The target was the chaperone-modulator protein CbpM from Providencia.

Target sequence: MEQFAPLTIVDFCVHTGLIEDELYEIVGLGIVQPIEMNNQWLFDEQSIIIVKRAVRLYHELEIDWPGIAMAINLLDQNEILRRENEILRLQLGRFID

Starting antibody Fv, numbered sequentially along each chain: VH: EVQLQESGPGLVKPGGSLSLSCAASGFPFNQYAMSWVRQTPERGLEWVAYIKPINNTTYAPSTVKGRFTVSRDNAKNTLYLQMNSLTSEDTAVYYCAAKDVLWKGGFNYWGQGTLVTVSS VL: DIQMTQSPASLSASVGDRVTITCRASENVAFWVAWYQQKPGKSPKLLVYNADELEEGVPSRFSGSGSGTDFSLTISSLQPEDFATYYCQHYYDKTITFGSGTKLEIK

The two are predicted to dock like this:
Amino acid sequence: MEQFAPLTIVDFCVHTGLIEDELYEIVGLGIVQPIEMNNQWLFDEQSIIIVKRAVRLYHELEIDWPGIAMAINLLDQNEILRRENEILRLQLGRFID
Amino acid sequence: EVQLQESGPGLVKPGGSLSLSCAASGFPFNQYAMSWVRQTPERGLEWVAYIKPINNTTYAPSTVKGRFTVSRDNAKNTLYLQMNSLTSEDTAVYYCAAKDVLWKGGFNYWGQGTLVTVSS
Amino acid sequence: DIQMTQSPASLSASVGDRVTITCRASENVAFWVAWYQQKPGKSPKLLVYNADELEEGVPSRFSGSGSGTDFSLTISSLQPEDFATYYCQHYYDKTITFGSGTKLEIK
Repeated sequence: MEQFAPLTIVDFCVHTGLIEDELYEIVGLGIVQPIEMNNQWLFDEQSIIIVKRAVRLYHELEIDWPGIAMAINLLDQNEILRRENEILRLQLGRFID
Repeated sequence: EVQLQESGPGLVKPGGSLSLSCAASGFPFNQYAMSWVRQTPERGLEWVAYIKPINNTTYAPSTVKGRFTVSRDNAKNTLYLQMNSLTSEDTAVYYCAAKDVLWKGGFNYWGQGTLVTVSS
Repeated sequence: DIQMTQSPASLSASVGDRVTITCRASENVAFWVAWYQQKPGKSPKLLVYNADELEEGVPSRFSGSGSGTDFSLTISSLQPEDFATYYCQHYYDKTITFGSGTKLEIK
């Protein structure tokens, strides 16, 4: 599938298991950014990926949505740092080997 | 290296009790949700207990609710299952399973299983 | 409890075949489905989680799809090591149920 048709709020909630109030909250927290078109929100494939992760963490960690927003930011920062560390270790290996 | 090792096999009479343990190593145990899953040829895989990583919230299916109690000791990296009021329907291979709640949506580590037999 | 109805119960196929196994949930489970492979005498192995996300180290010939109540696991080109029993599983909050399994046999 080369293109993903954006989902409305209702279809997105069915797909992700969110209720609408939760979706409004996580958009307001910046966890996901909808496409605003003609006074409605549309959600693309990237939005599904982001929100599936957020919803899973919400149910597994039992912390509120503001805490989930912070946890996602920290996990993303951790992954960036891990990748940078790997690159630096490979560069150091050039000088040691 | 990740390892999950269930306690040895057990033989129990109907109405009896048995405790299982699962020793974990090679991964950050307190970040993993844990489960007990049992299996027979007739019923396949059946979840019997789930425990969250930190707050120790537990869930169990109606088939074993009130008879089975799951617990964990994060300091010892050990999962436990207390089984009471056992019947022949509880005879199965019992697996210890672990789910990385930060990065995965399924049980990515499994023990080798231990046989529990309930018979007179 | 949510039931997972898995079909077929058994399937015969040849190396190189494309096979699809299906699983239907009795209630909407959104994307909360995983798929496992189990060989005789071995523990289950996670293949797919969150309906369509492939576990590390699992060959790309495996794929999952679906949302809501209807889910599938597809093996695009069957290999000799893929003959096993496959289980679907929902892990929607508070409850977990496995399907009854699909035994995939060599034709």

Every structure here was modeled, and every binding outcome was predicted from those models rather than measured.

The first candidate swapped N to D at heavy position 55 and D to E at light position 93. It ranked about level with the starting design, which remained the incumbent. Heavy N55 had hydrogen-bonded to target E62, and light D93 had grazed target H59, but neither replacement held a steady contact. Heavy K52 also lost its hydrogen bond to the target H59 backbone. Apparently these contacts could be spared.

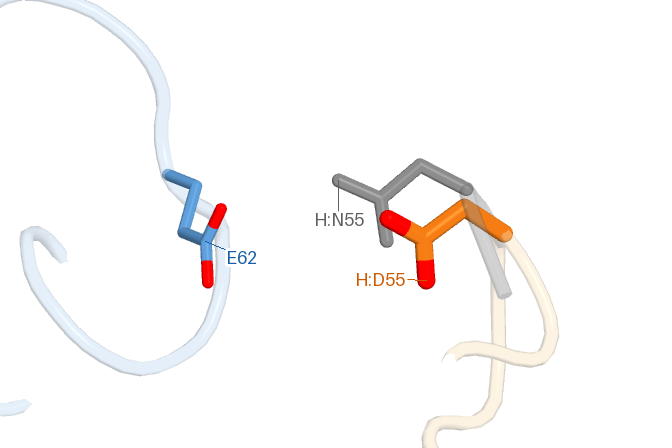
N to D at heavy position 55 beside target E62, with the old side chain gray, the new one orange and the target blue. Each close-up shows one of several predicted models, with close polar atoms joined by dashes; the text follows the consensus of the predictions, so the two can differ.

Next came V to I at heavy position 101 with W to M at light position 32. The pair brought a predicted gain and became the incumbent. The larger isoleucine kept valine's backbone hydrogen bond to target R56 and still rested against target E60. Methionine lay against target V55 and H59, as tryptophan had, but left R56, which light F31 now reached. The fit around that arginine may have improved, though neither swap could be credited alone.

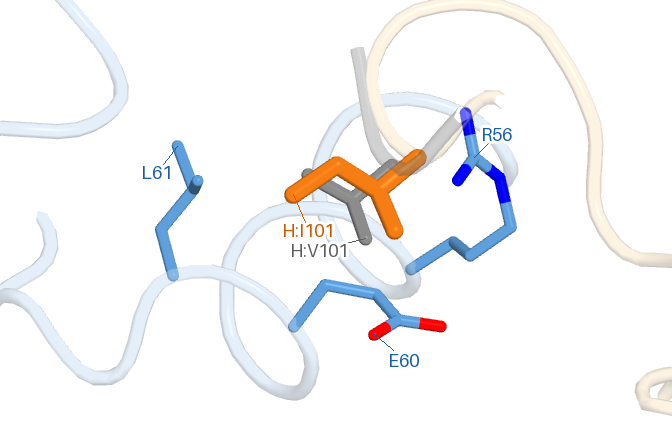
V to I at heavy position 101, with target R56, E60 and L61.

The third candidate changed Y to D at light position 91. It ranked better and took over as incumbent. Tyrosine had only brushed target R56, whereas aspartate formed a salt bridge with it. The heavy CDR3 loop also changed its backbone hydrogen bonds: heavy I101, L102 and K104 released R56, heavy G105 took it up, and heavy L102 bonded to target R53. Giving the positive arginine a negative partner was the likely benefit.

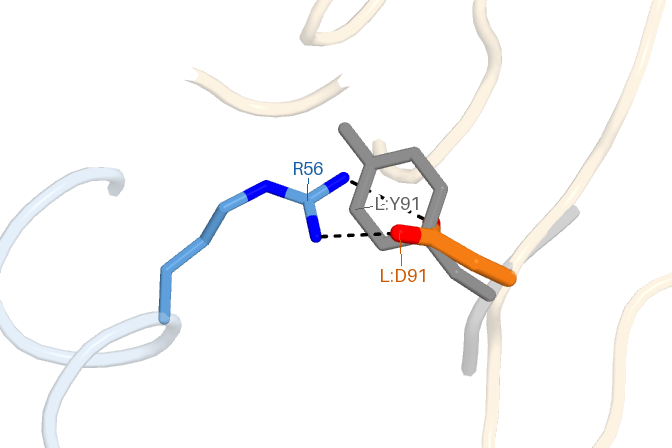
Y to D at light position 91, with target R56.

Swapping K to D at heavy position 99 and G to D at heavy position 105 produced a large predicted loss. The lysine's salt bridge to target E60 gave way to two negative charges close together. Heavy D105 pressed against target R56 without glycine's backbone hydrogen bond, and heavy L102 lost its bond to target R53. Either repulsion or crowding could have done the damage.

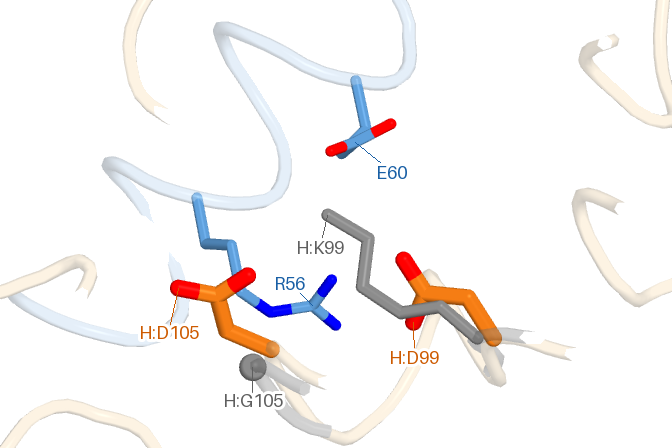
K to D at heavy position 99 and G to D at heavy position 105, with target R56 and E60.

With T to R at heavy position 57, the ranking hardly moved, and the incumbent stayed. Threonine had skimmed target E62, while arginine lay against it and formed a salt bridge. Why no gain? Perhaps pairing with this loop residue only repaid the cost of displacing water and restraining a long side chain.

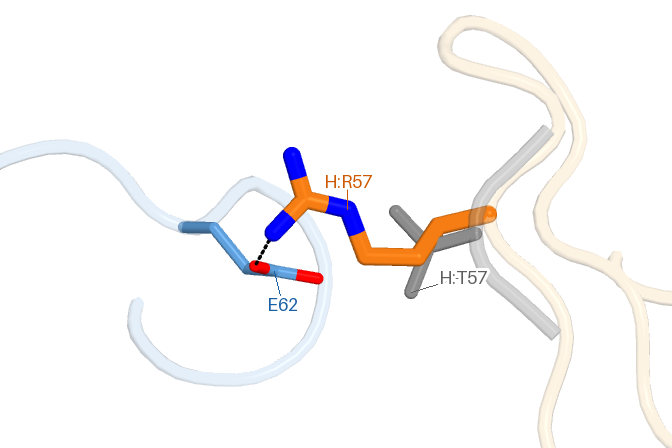
T to R at heavy position 57, with target E62.

The sixth candidate combined I to V at heavy position 101 with G to K at heavy position 105, and it ranked far worse. Valine preserved the contact with target E60. Lysine traded glycine's backbone hydrogen bond for a contact with the similarly charged target R56, and the bond from heavy L102 to target R53 vanished again. Suspicion fell on heavy position 105, although no candidate had yet isolated it.

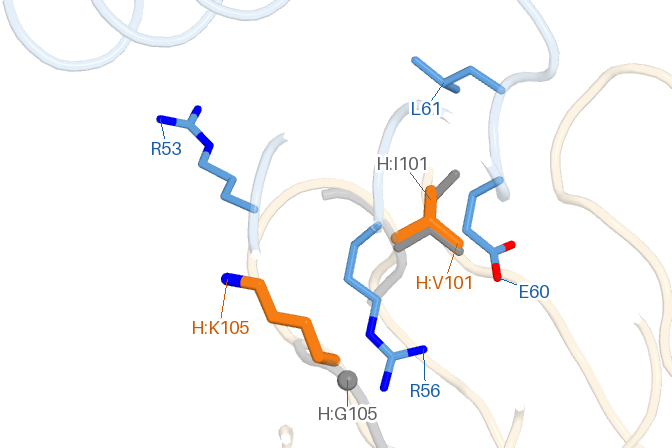
I to V at heavy position 101 and G to K at heavy position 105, with target R53, R56, E60 and L61.

Changing W to R at heavy position 103 was essentially neutral, so it was not kept. Tryptophan had leaned on target R53, but arginine found no steady partner, and heavy L102 let go of R53 too. The contacts did not explain why this cost so little.

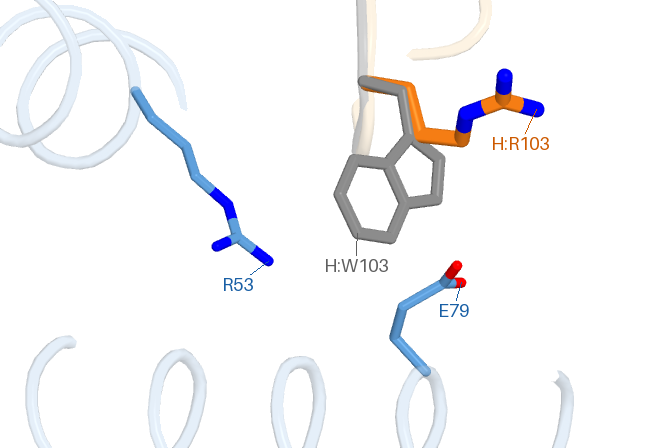
W to R at heavy position 103, with target R53 and E79.

Then came L to F at heavy position 102 and N to R at light position 50, for a predicted loss. Phenylalanine extended leucine's hydrophobic contact with target L75 to L57 and L61. The new arginine settled against target K52 and R53, both positive, and gave up asparagine's hydrogen bond to target R56. Heavy G105 and light F31 lost hold of R56 as well. Those losses may have outweighed the broader packing.

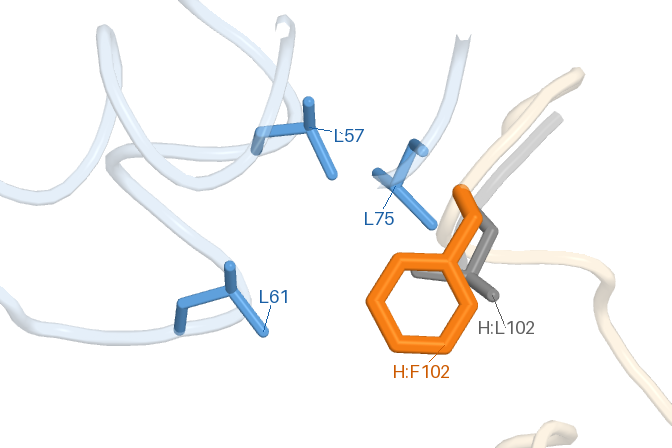
L to F at heavy position 102, with target L57, L61 and L75.

The ninth candidate carried T to L at heavy position 57 and G to E at heavy position 105. It ranked far worse than the incumbent. Leucine, like threonine, scarcely reached target E62. Glutamate met target R56 without the old backbone bond and sat near the negative target E60, while light D91 lost its salt bridge to R56. The extra acid seemed to disrupt an existing charge network.

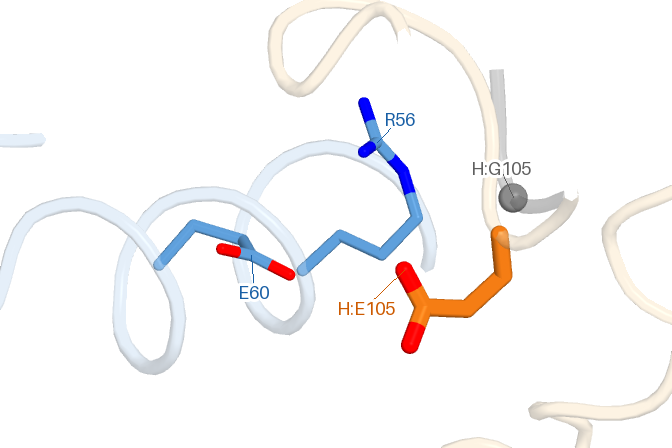
G to E at heavy position 105, with target R56 and E60.

Pairing I to V at heavy position 101 with W to F at heavy position 103 gave a near tie, leaving the incumbent in place. Both smaller side chains kept their partners, target E60 and R53 respectively. Valine's harmlessness here strengthened the case against the lysine in the sixth candidate.

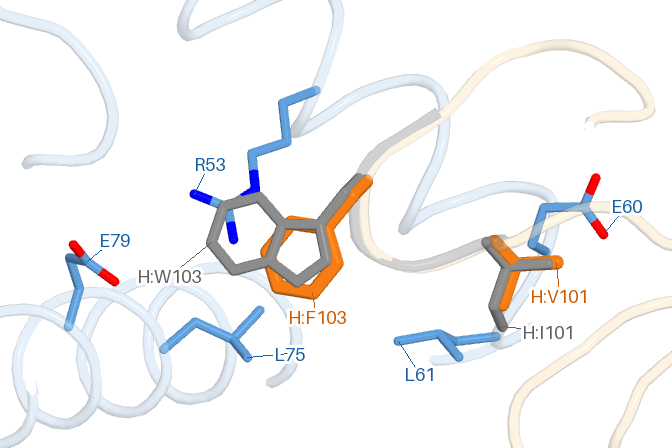
I to V at heavy position 101 and W to F at heavy position 103, with target R53, E60, L61, L75 and E79.

A single swap, G to L at heavy position 105, ranked worse. Leucine rested on target R56, but the backbone hydrogen bond was gone. Since leucine is uncharged, charge alone could not account for the trouble at this position. Glycine, having no side chain, probably let the backbone approach the arginine.

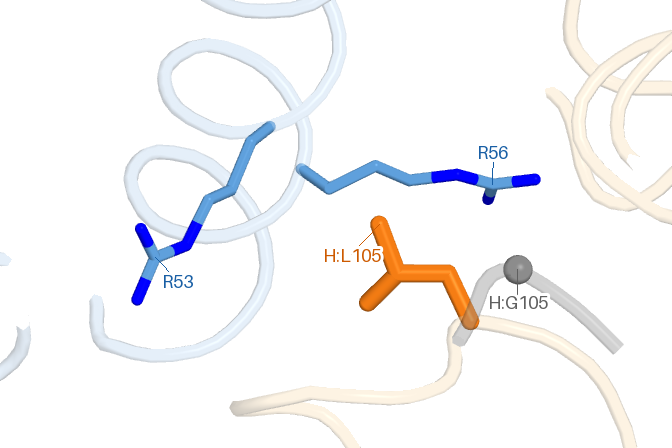
G to L at heavy position 105, with target R53 and R56.

The twelfth candidate swapped N to S at heavy position 30 and M to W at light position 32. There was no clear predicted change, and neither swap was retained. Heavy position 30 had no steady target contact either way. The restored tryptophan sat against target V55, R56 and H59, which the incumbent's methionine only grazed. Methionine therefore seemed dispensable in this setting.

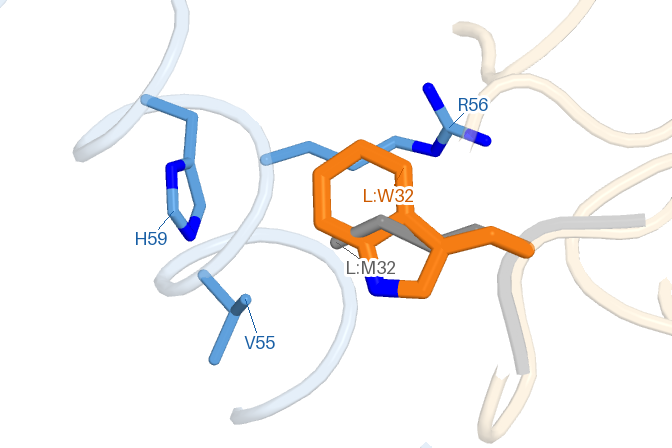
M to W at light position 32, with target V55, R56 and H59.

Swapping P to I at heavy position 53 and A to N at light position 30 yielded a predicted gain and a new incumbent. Proline had made no lasting contact, but isoleucine nestled against target L61, and neighboring heavy I54 joined it. Light N30 settled on target G17, where alanine had loosely skirted target residues 14 to 17. Covering a hydrophobic leucine plausibly helped, but the two swaps were never tested apart.

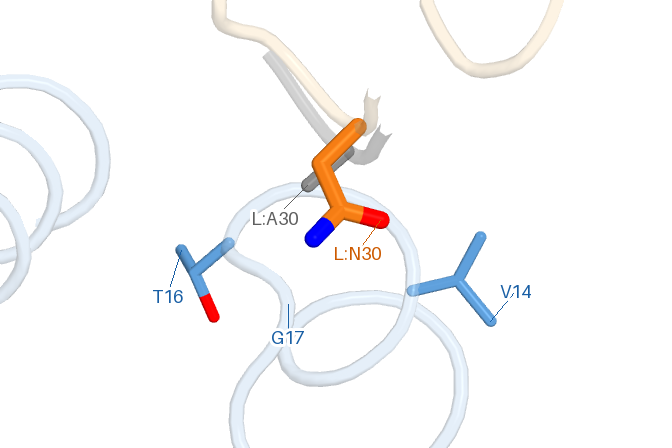
A to N at light position 30, with target V14, T16 and G17.

Another candidate changed G to F at heavy position 105, and the result was a predicted loss. The ring touched both target R53 and R56 but forfeited the backbone hydrogen bond to R56, as every other replacement for this glycine had.

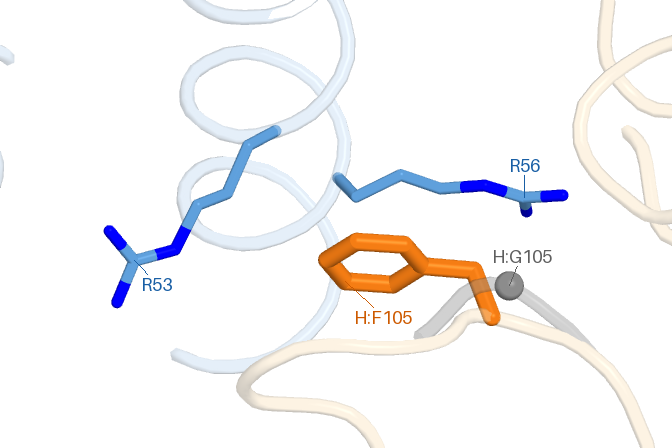
G to F at heavy position 105, with target R53 and R56.

The fifteenth candidate joined Y to Q at heavy position 59 with D to N at light position 52. It ranked about the same, and the incumbent stood. Glutamine dropped a faint contact with target E62, while asparagine replaced the salt bridge to target K52 with a hydrogen bond. A neutral polar partner appeared sufficient there.

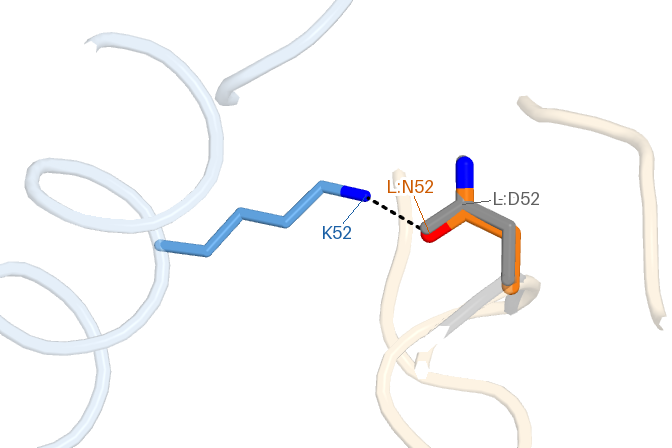
D to N at light position 52, with target K52.

The best design overall was thus the thirteenth candidate, which ranked far better than the start and had a confidently predicted interface. Its accumulated swaps gave it heavy I53 and I101 and light N30, M32 and D91.

Final design: VH: EVQLQESGPGLVKPGGSLSLSCAASGFPFNQYAMSWVRQTPERGLEWVAYIKIINNTTYAPSTVKGRFTVSRDNAKNTLYLQMNSLTSEDTAVYYCAAKDILWKGGFNYWGQGTLVTVSS VL: DIQMTQSPASLSASVGDRVTITCRASENVNFMVAWYQQKPGKSPKLLVYNADELEEGVPSRFSGSGSGTDFSLTISSLQPEDFATYYCQHDYDKTITFGSGTKLEIK

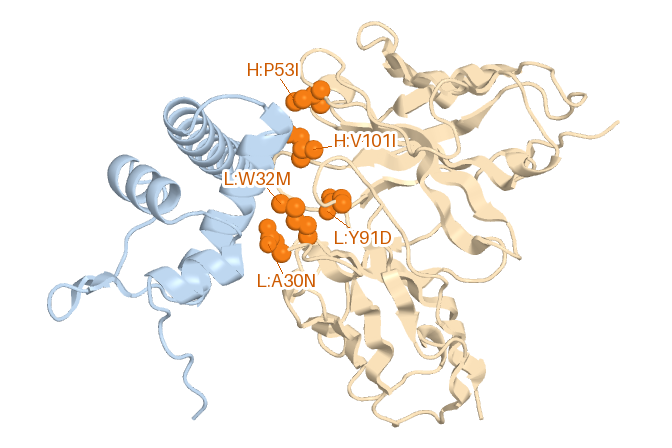
The whole final complex, with the target pale blue, the binder pale orange and side chains that differ from the start as orange spheres.

So what did CbpM want from a binder? Above all, the predictions favored a close polar fit around target R56: aspartate at light 91 for a salt bridge, glycine at heavy 105 for a backbone hydrogen bond, and probably a hydrogen-bonding asparagine at light 50. Nearby, heavy K99 and Y50 supplied a positive charge and a hydroxyl for target E60, and heavy K52 paired with target E62.

Around that center, the favored design placed hydrophobic heavy I53 and I54 on target L61, heavy L102 on target L75, and aromatic light F31 across target T16, K52, V55 and R56. Light 52 tolerated an acid or an amide, and heavy 103 did not need tryptophan.

The predictions argued against replacing the glycine at heavy 105, bringing acids close to target E60, or buying extra packing at the expense of the hydrogen bonds to target R56.